Nanobody design against a Citrobacter LuxR-related regulator

The target was a LuxR C-terminal-related transcriptional regulator from Citrobacter, possibly a single domain of it. The site combined a largely hydrophobic helical surface with a neighbouring strand and loops.

Target sequence: MSGNESVTVMDSQRYPKVTLNVSISPWVADVLNKKEYMVLEFLLIGFNVKTISDIQRGNIKTISSRKMSIYRKLSIISDTTLYRDLLEQNAIVLSKLDI

Starting nanobody (VHH), 124 residues: QVQLQESGGGLVQAGGSLRLSCAASGRTSSLSFMGWFRQAPGKEREFVAAVSLSSGSTYYADSVKGRFTISRDNAKNTVFLQMNSLKPEDTAVYYCAGLRMEFGGYGDGNGIYWGKGTQVTVSS

The predicted pose of the binder on its target:
């Protein structure tokens, strides 16, 4: 494990305890369609399903279906394990804030 | 890459107002959203407000609707959060966030960028 960043992230629930920049690994765009990829990004920043549905101009049921498809395709178990599951697959990379 | 710098936090009495600013620098032309999140001690970080930098549409958490207004400057490098009718439960560290997104692309920089945070304390 890399130094202090990895220790901080290991204690994470839905979001990292310390605010860190998040990069999505390029291969994720090969697995998700365009709408799903956008939903993943919105989930990672912390938008809820209602806000995402407003942004994508879709109903909540459609956004929930996209979220469940993402979870299936990326082996995400639950909302509270979102970051952990993505990190374990190298689907996202966390980095310290610049400056 | 993108750097975000918040300012405008402070101590204010309940019912008062504060205006937060977040300046974005670096490779900002591809930012698609900017917004504000907050985290009170012992609580999870929560969404406050966001603006689409392409459409100008704004989005708010239910807890702040009617009290907070997000806006941006003409160059789209700075966003503001006008916070009115502040309550003690608004006490938190407020973080600026930016989302850089390129559909279908594999370029560097897709992802989420955060500021260091600015403390807002609302006393009763």
């Amino acid at each position: 494990m890399s130094g202090n960043e990895s220790v901080t992230v290991m204690d994470s629930q839905r979001y990292p305890k310390v605010t860190l920049n998040v990069s999505i690994s390029p291969w994720v765009a090969d697995v998700l369609n365009k709408k799903e990829y956008m939903v993943l990004e919105f989930l990672l920043i912390g938008f809820n399903v209602k806000t995402i549905s407003d942004i994508q101009r879709g109903n909540i049921k459609t956004i929930s279906s996209r979220k469940m498809s993402i979870y299936r395709k990326l082996s995400i178990i639950s909302d509270t394990t979102l970051y952990r599951d993505l990190l374990e697959q190298n689907a996202i990379v966390l980095s310290k804030l610049d400056i | 890459q993108v750097q975000l710098q918040e300012s405008g936090g402070g101590l204010v009495q309940a019912g008062g107002s504060l205006r937060l600013s977040c300046a974005a620098s670096g490779r900002t032309s591809s930012l698609s959203f900017m917004g504000w999140f907050r985290q009170a001690p012992g609580k999870e970080r929560e969404f406050v407000a966001a603006v689409s930098l392409s459409s100008g549409s704004t989005y708010y958490a239910d807890s702040v609707k009617g009290r907070f207004t997000i806006s941006r400057d003409n160059a789209k490098n700075t966003v503001f959060l006008q916070m009115n009718s502040l309550k003690p439960e608004d006490t938190a560290v407020y973080y600026c966030a930016g989302l850089r997104m390129e559909f279908g692309g594999y370029g560097d920089g897709n992802g989420i960028y955060w500021g260091k945070g600015t403390q807002v304390t609302v006393s009763s």

All structures and outcomes here were computed rather than measured, and may not reflect real binding. Numbering runs sequentially along each chain, without an antibody scheme.

The helical part of the site included target Tyr37, Met38, Glu41, Phe42, Leu44, Ile45, Asp54 and Ile55, and the strand ran from Asn21 to Ile24. The nanobody met this surface with CDR3, parts of CDR1 and CDR2, and several framework residues. Each step made changes to the running best binder, initially the starting design.

The G98E+G111V variant was compared with the running best, and its predicted binding was far worse. Both CDR3 glycines had lain close to the target, Gly98 by Ile45 and Gly111 by Val22 and Glu41. The variant could not be placed reliably, perhaps because these positions had little room for side chains.

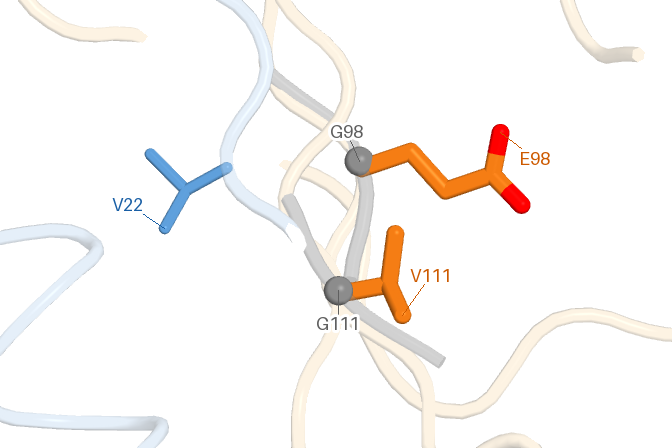
G98E+G111V laid onto the earlier pose near target Val22, with old side chains gray, new ones orange and target residues blue. Only one of the repeated predictions is pictured each time, with dashes for its possible hydrogen bonds; the text follows the consensus of the predictions, so the two can differ.

For A97S+I112T, the computed call was greatly weakened binding, with no dependable pose. In CDR3, Ala97 had rested on target Ile45, and Ile112 against target Val22, Leu44 and Ile45. Two new hydroxyl groups may have suited this hydrophobic patch poorly, though neither change was tested alone.

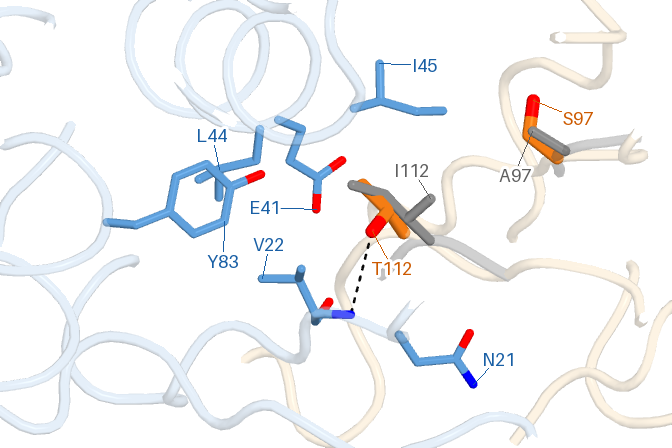
A97S+I112T with target Val22, Leu44 and Ile45.

With Y59R+I112Q, the binder was predicted to hold the target far more loosely. Tyr59 in CDR2 had covered target Asp54 and Ile55. Arginine could in principle pair with that aspartate, but no convincing complex emerged. Losing the aromatic ring or putting a polar amide at 112 could each have contributed.

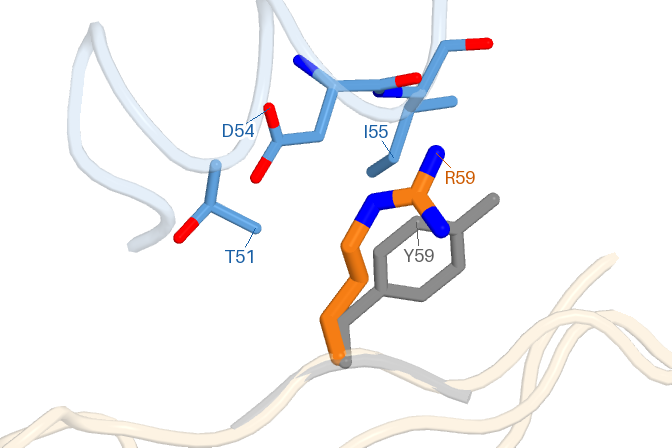
Y59R laid onto the earlier pose beside target Thr51, Asp54 and Ile55.

Computing E102G+F103K against the running best gave a positive outcome for binding. In CDR3, Glu102 had made no stable contact, whereas the Gly102 backbone hydrogen-bonded to target Glu41. Phe103 had leaned on target Lys34, and Lys103 found no lasting partner. Removing a negative charge and adding flexibility may have let the loop approach Glu41, although the lysine's charge could also have helped. Both changes were carried forward.

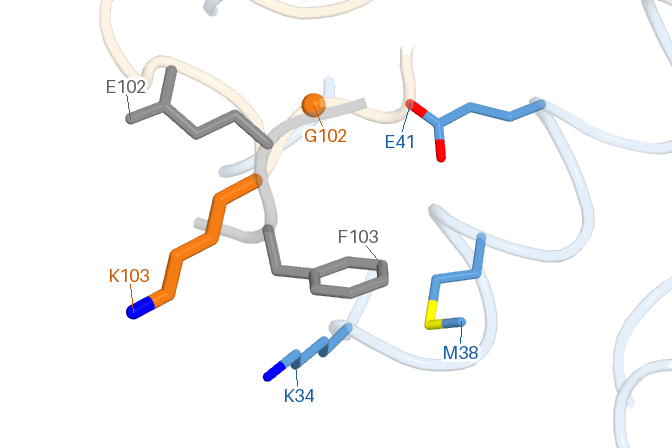
E102G+F103K with target Lys34, Met38 and Glu41.

The A97L+G105T variant was assessed next, and its modelled binding was far worse. Leu97 still met target Ile45, while Thr105 lost the glycine's light touch on target Ala29. Binder Tyr106 gained contact with target Pro26, but binder Ala50 left target Phe47 and the Gly102 hydrogen bond disappeared. The added bulk may have shifted how the nanobody sat.

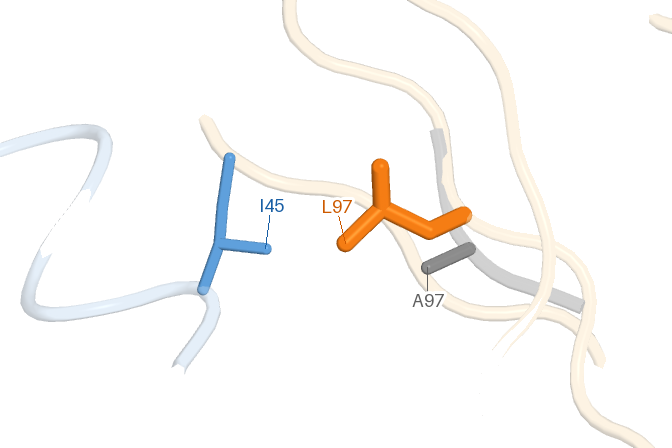
A97L beside target Ile45.

For M101L+G102Q, the prediction was much weaker binding. Met101 in CDR3 had spanned target Met38, Glu41 and Phe42, and the shorter, branched leucine no longer reached Met38. Gln102 only grazed Glu41, without the backbone hydrogen bond. A salt bridge from binder Asp62 to target Lys50 also went, suggesting a disturbance beyond the loop.

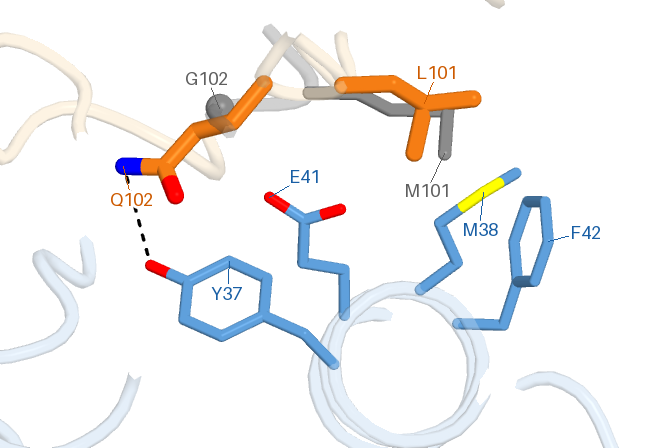
M101L+G102Q with target Tyr37, Met38, Glu41 and Phe42.

With Y59V+N110W, the nanobody was expected to bind far more loosely, and its placement was uncertain. Asn110 in CDR3 had sat against target Ser23 and Ile24, hydrogen-bonding to the Ile24 backbone. Tryptophan may have been too large there, while valine offered much less reach than Tyr59.

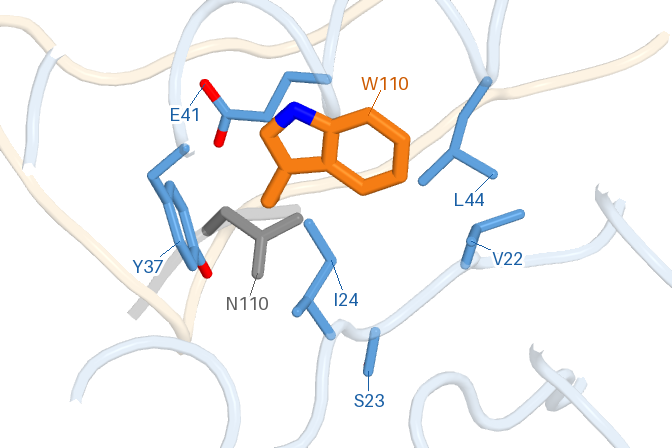
N110W with target Ser23, Ile24 and Tyr37.

Computed against the running best, Y59I+N110D was strongly negative for binding and gave no reliable pose. Aspartate resembles asparagine in shape, but its side chain cannot donate a hydrogen bond, and its charge may have been unwelcome near target Glu41. The loss of binder Tyr59 was another possible cause.

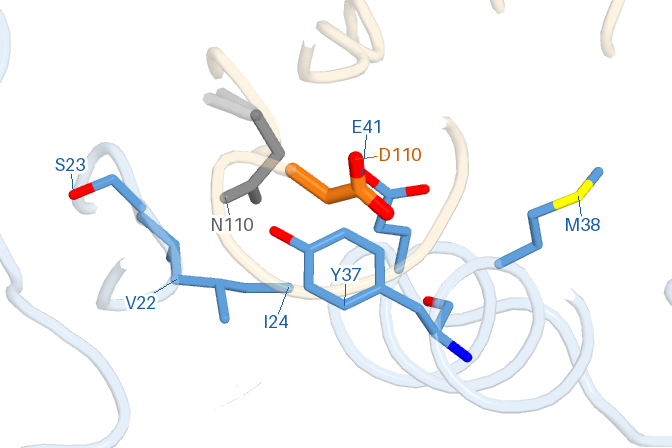
N110D laid onto the earlier pose near target Ser23, Ile24 and Glu41.

The L99I+G111P variant was judged far worse in predicted binding, without a settled placement. In CDR3, Leu99 had pressed on target Phe42 and Gly111 had brushed target Val22. Isoleucine branches closer to the backbone, and proline restricts it, possibly disturbing the adjacent backbone hydrogen bond between binder Ile112 and target Val22.

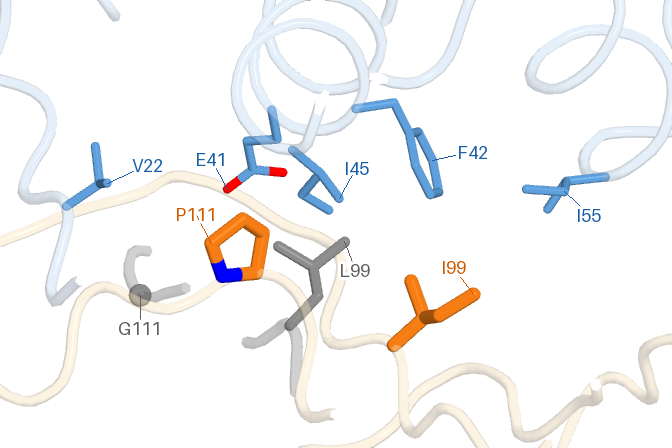
L99I+G111P with target Val22, Phe42 and Ile45.

For G98W+G104N, the computed call was sharply weakened binding. Binder Gly98 had lightly touched target Ile45, and Gly104 target Ala29 and Tyr37. No trustworthy complex remained to inspect, but crowding from tryptophan or lost flexibility in CDR3 was a plausible cause.

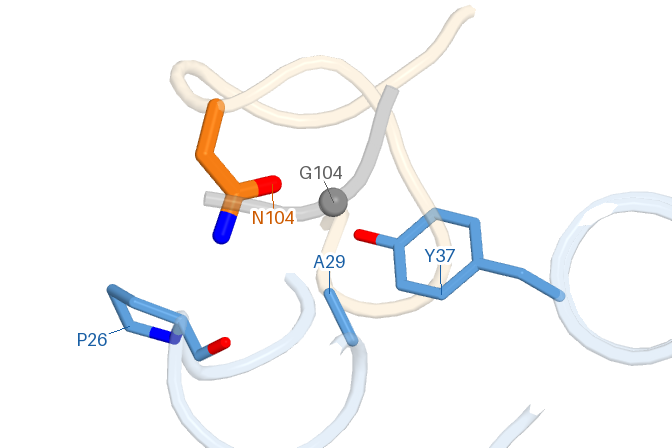
G104N laid onto the earlier pose near target Pro26, Ala29 and Tyr37.

With L99I+M101F, the modelled hold on the target was far looser, and no clear pose emerged. Binder Leu99 and Met101 had both contacted target Phe42. The replacements were still hydrophobic, which suggested that this surface needed a particular side-chain shape as well.

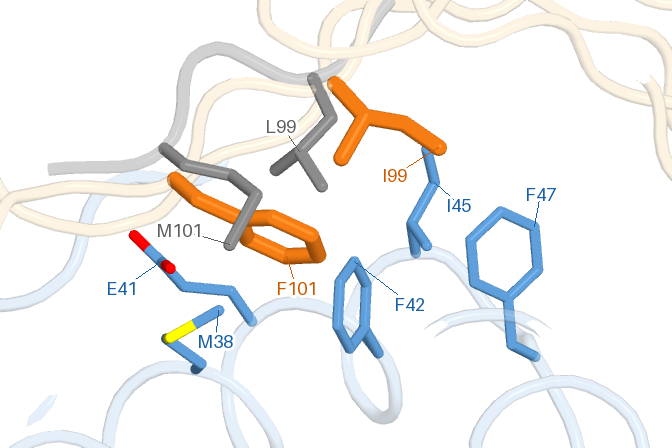
L99I+M101F laid onto the earlier pose beside target Met38, Glu41 and Phe42.

Computing L99F+Y113F gave a strongly negative outcome for binding and an uncertain pose. An aromatic ring at 99 may have crowded target Phe42. Tyr113 in CDR3 had lain against target Asn21, and the effect of losing its hydroxyl could not be separated out.

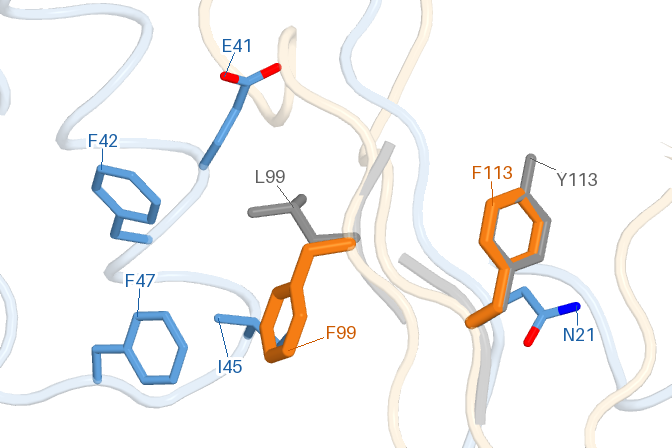
L99F+Y113F laid onto the earlier pose near target Asn21 and Phe42.

The N110G+I112T variant was compared with the running best, and its predicted binding was better. In place of the asparagine's contacts, Gly110 used its backbone to hydrogen-bond with the target Ile24 backbone and with target Tyr37. Thr112 kept the backbone bond to target Val22 and the packing against Leu44 and Ile45, but lost packing against Val22. Binder Leu99 gained contact with target Ile45. Glycine may have let the loop settle closer to the strand, and threonine was at least tolerated in this setting. Both changes were kept.

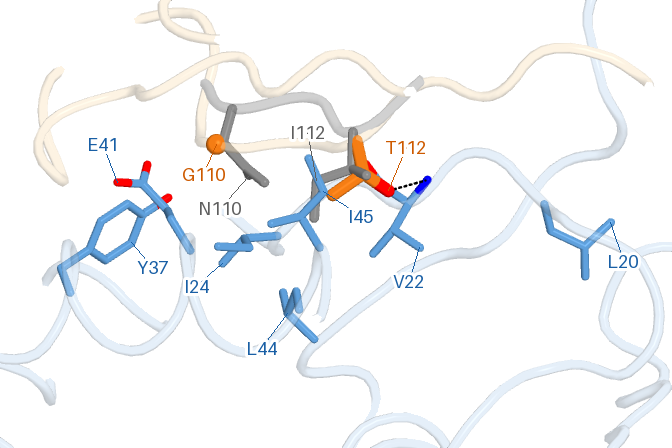
N110G+I112T with target Val22, Ile24, Tyr37, Leu44 and Ile45.

For G104I+G111I, predicted binding was greatly weakened, and the binder could not be positioned with confidence. Gly104 had skimmed target Ala29, and Gly111 target Val22 and Ser23. Despite their slight contacts, these glycines may have allowed a loop shape that branched side chains prevented.

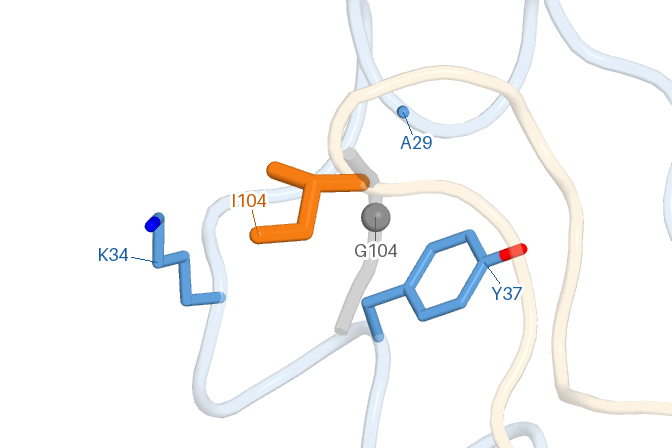
G104I laid onto the earlier pose near target Ala29, Lys34 and Tyr37.

With Y106D+T112I, the binder was predicted to grip the target more tightly. Restored Ile112 regained its packing against target Val22 and kept its other contacts, although binder Leu99 lost target Ile45. Fuller hydrophobic coverage was a plausible reason. Neither tyrosine nor aspartate at CDR3 position 106 made a persistent contact, so any contribution there went unexplained. This variant became the running best.

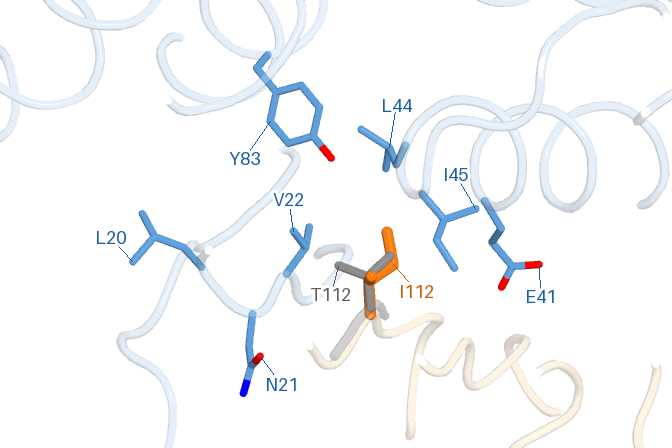
T112I with target Val22, Leu44 and Ile45.

Computed against that design, G110E+I112K was strongly negative for binding, with no credible pose. Glutamate replaced the glycine bonded to target Ile24 and Tyr37, and lysine replaced the isoleucine on the hydrophobic patch. Burying either charge would probably have been costly.

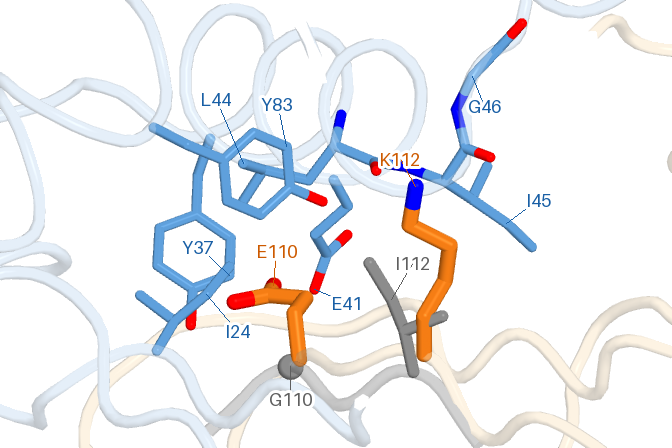
G110E+I112K laid onto the earlier pose near target Ile24, Tyr37, Leu44 and Ile45.

The M101S+G110R variant was judged far worse in modelled binding. Ser101 gave up the methionine's packing and only grazed target Glu41. Arg110 lay against target Tyr37 but lacked the glycine's backbone hydrogen bonds, and binder Gly102 lost its bond to target Glu41. The new arginine contact apparently could not make up for these losses.

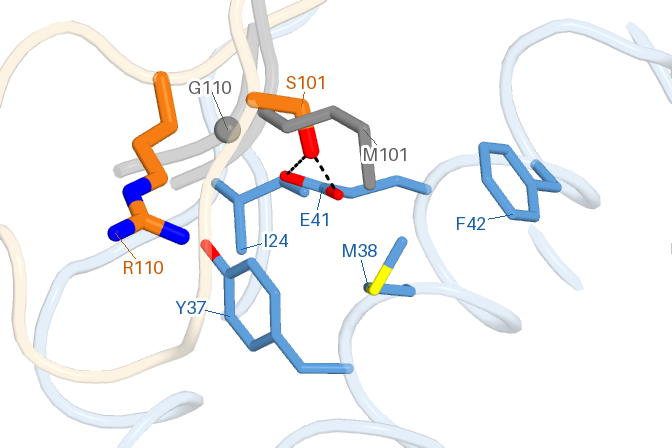
M101S+G110R with target Ile24, Tyr37, Met38, Glu41 and Phe42.

For Y59L+G110E, the computed call was much weaker binding, and the pose was unresolved. Leucine may have covered target Asp54 and Ile55 less well than tyrosine, while glutamate at 110 may again have hindered the backbone's approach to target Ile24.

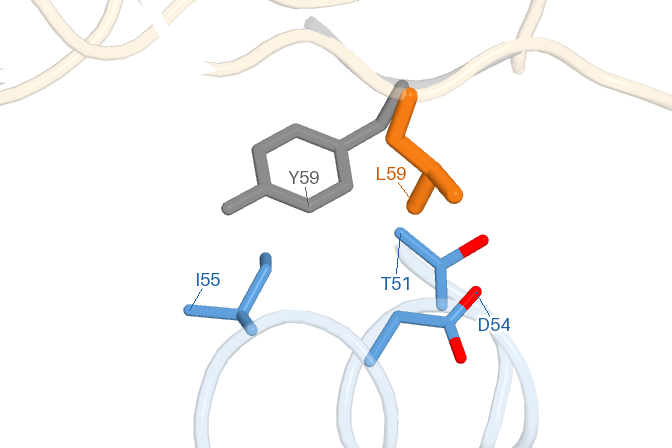
Y59L laid onto the earlier pose beside target Thr51, Asp54 and Ile55.

The best design overall carried E102G+F103K+Y106D+N110G, with Ile112 restored. Its predicted binding was far better than that of the starting design, and its interface was modelled with confidence.

Final sequence: QVQLQESGGGLVQAGGSLRLSCAASGRTSSLSFMGWFRQAPGKEREFVAAVSLSSGSTYYADSVKGRFTISRDNAKNTVFLQMNSLKPEDTAVYYCAGLRMGKGGDGDGGGIYWGKGTQVTVSS

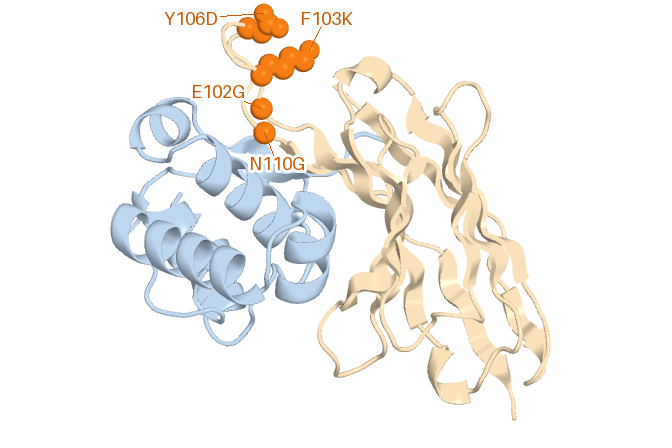
The whole final complex, with the target pale blue, the binder pale orange and the side chains changed by E102G+F103K+Y106D+N110G as orange spheres.

Overall, the predictions favored close hydrophobic packing bordered by backbone hydrogen bonds. Binder Ile112 covered target Val22, Leu44 and Ile45, small Ala97 fitted against Ile45, and Leu99 and flexible Met101 covered target Glu41 and Phe42. Binder aromatics extended the interface: Tyr59 met target Asp54 and Ile55, Tyr113 met target Asn21, and the untested Phe33, Phe37, Phe47 and Trp114 added further packing. Glycine was favored at binder positions 102 and 110, where the backbone bonded to target Glu41 and to target Ile24 and Tyr37, respectively. Lys103 and Asp106 were carried along without a demonstrated role.

Because changes came in pairs, lessons about single positions remained inferences. The predictions disfavored variants that added side chains at binder Gly98, Gly104 or Gly111, replaced Tyr59, or reshaped Ala97, Leu99 or Met101. They also argued against bulk or charge at 110 and long polar or charged side chains at 112, favoring a CDR3 that kept its glycines close to the target and its hydrophobic side chains on the helix.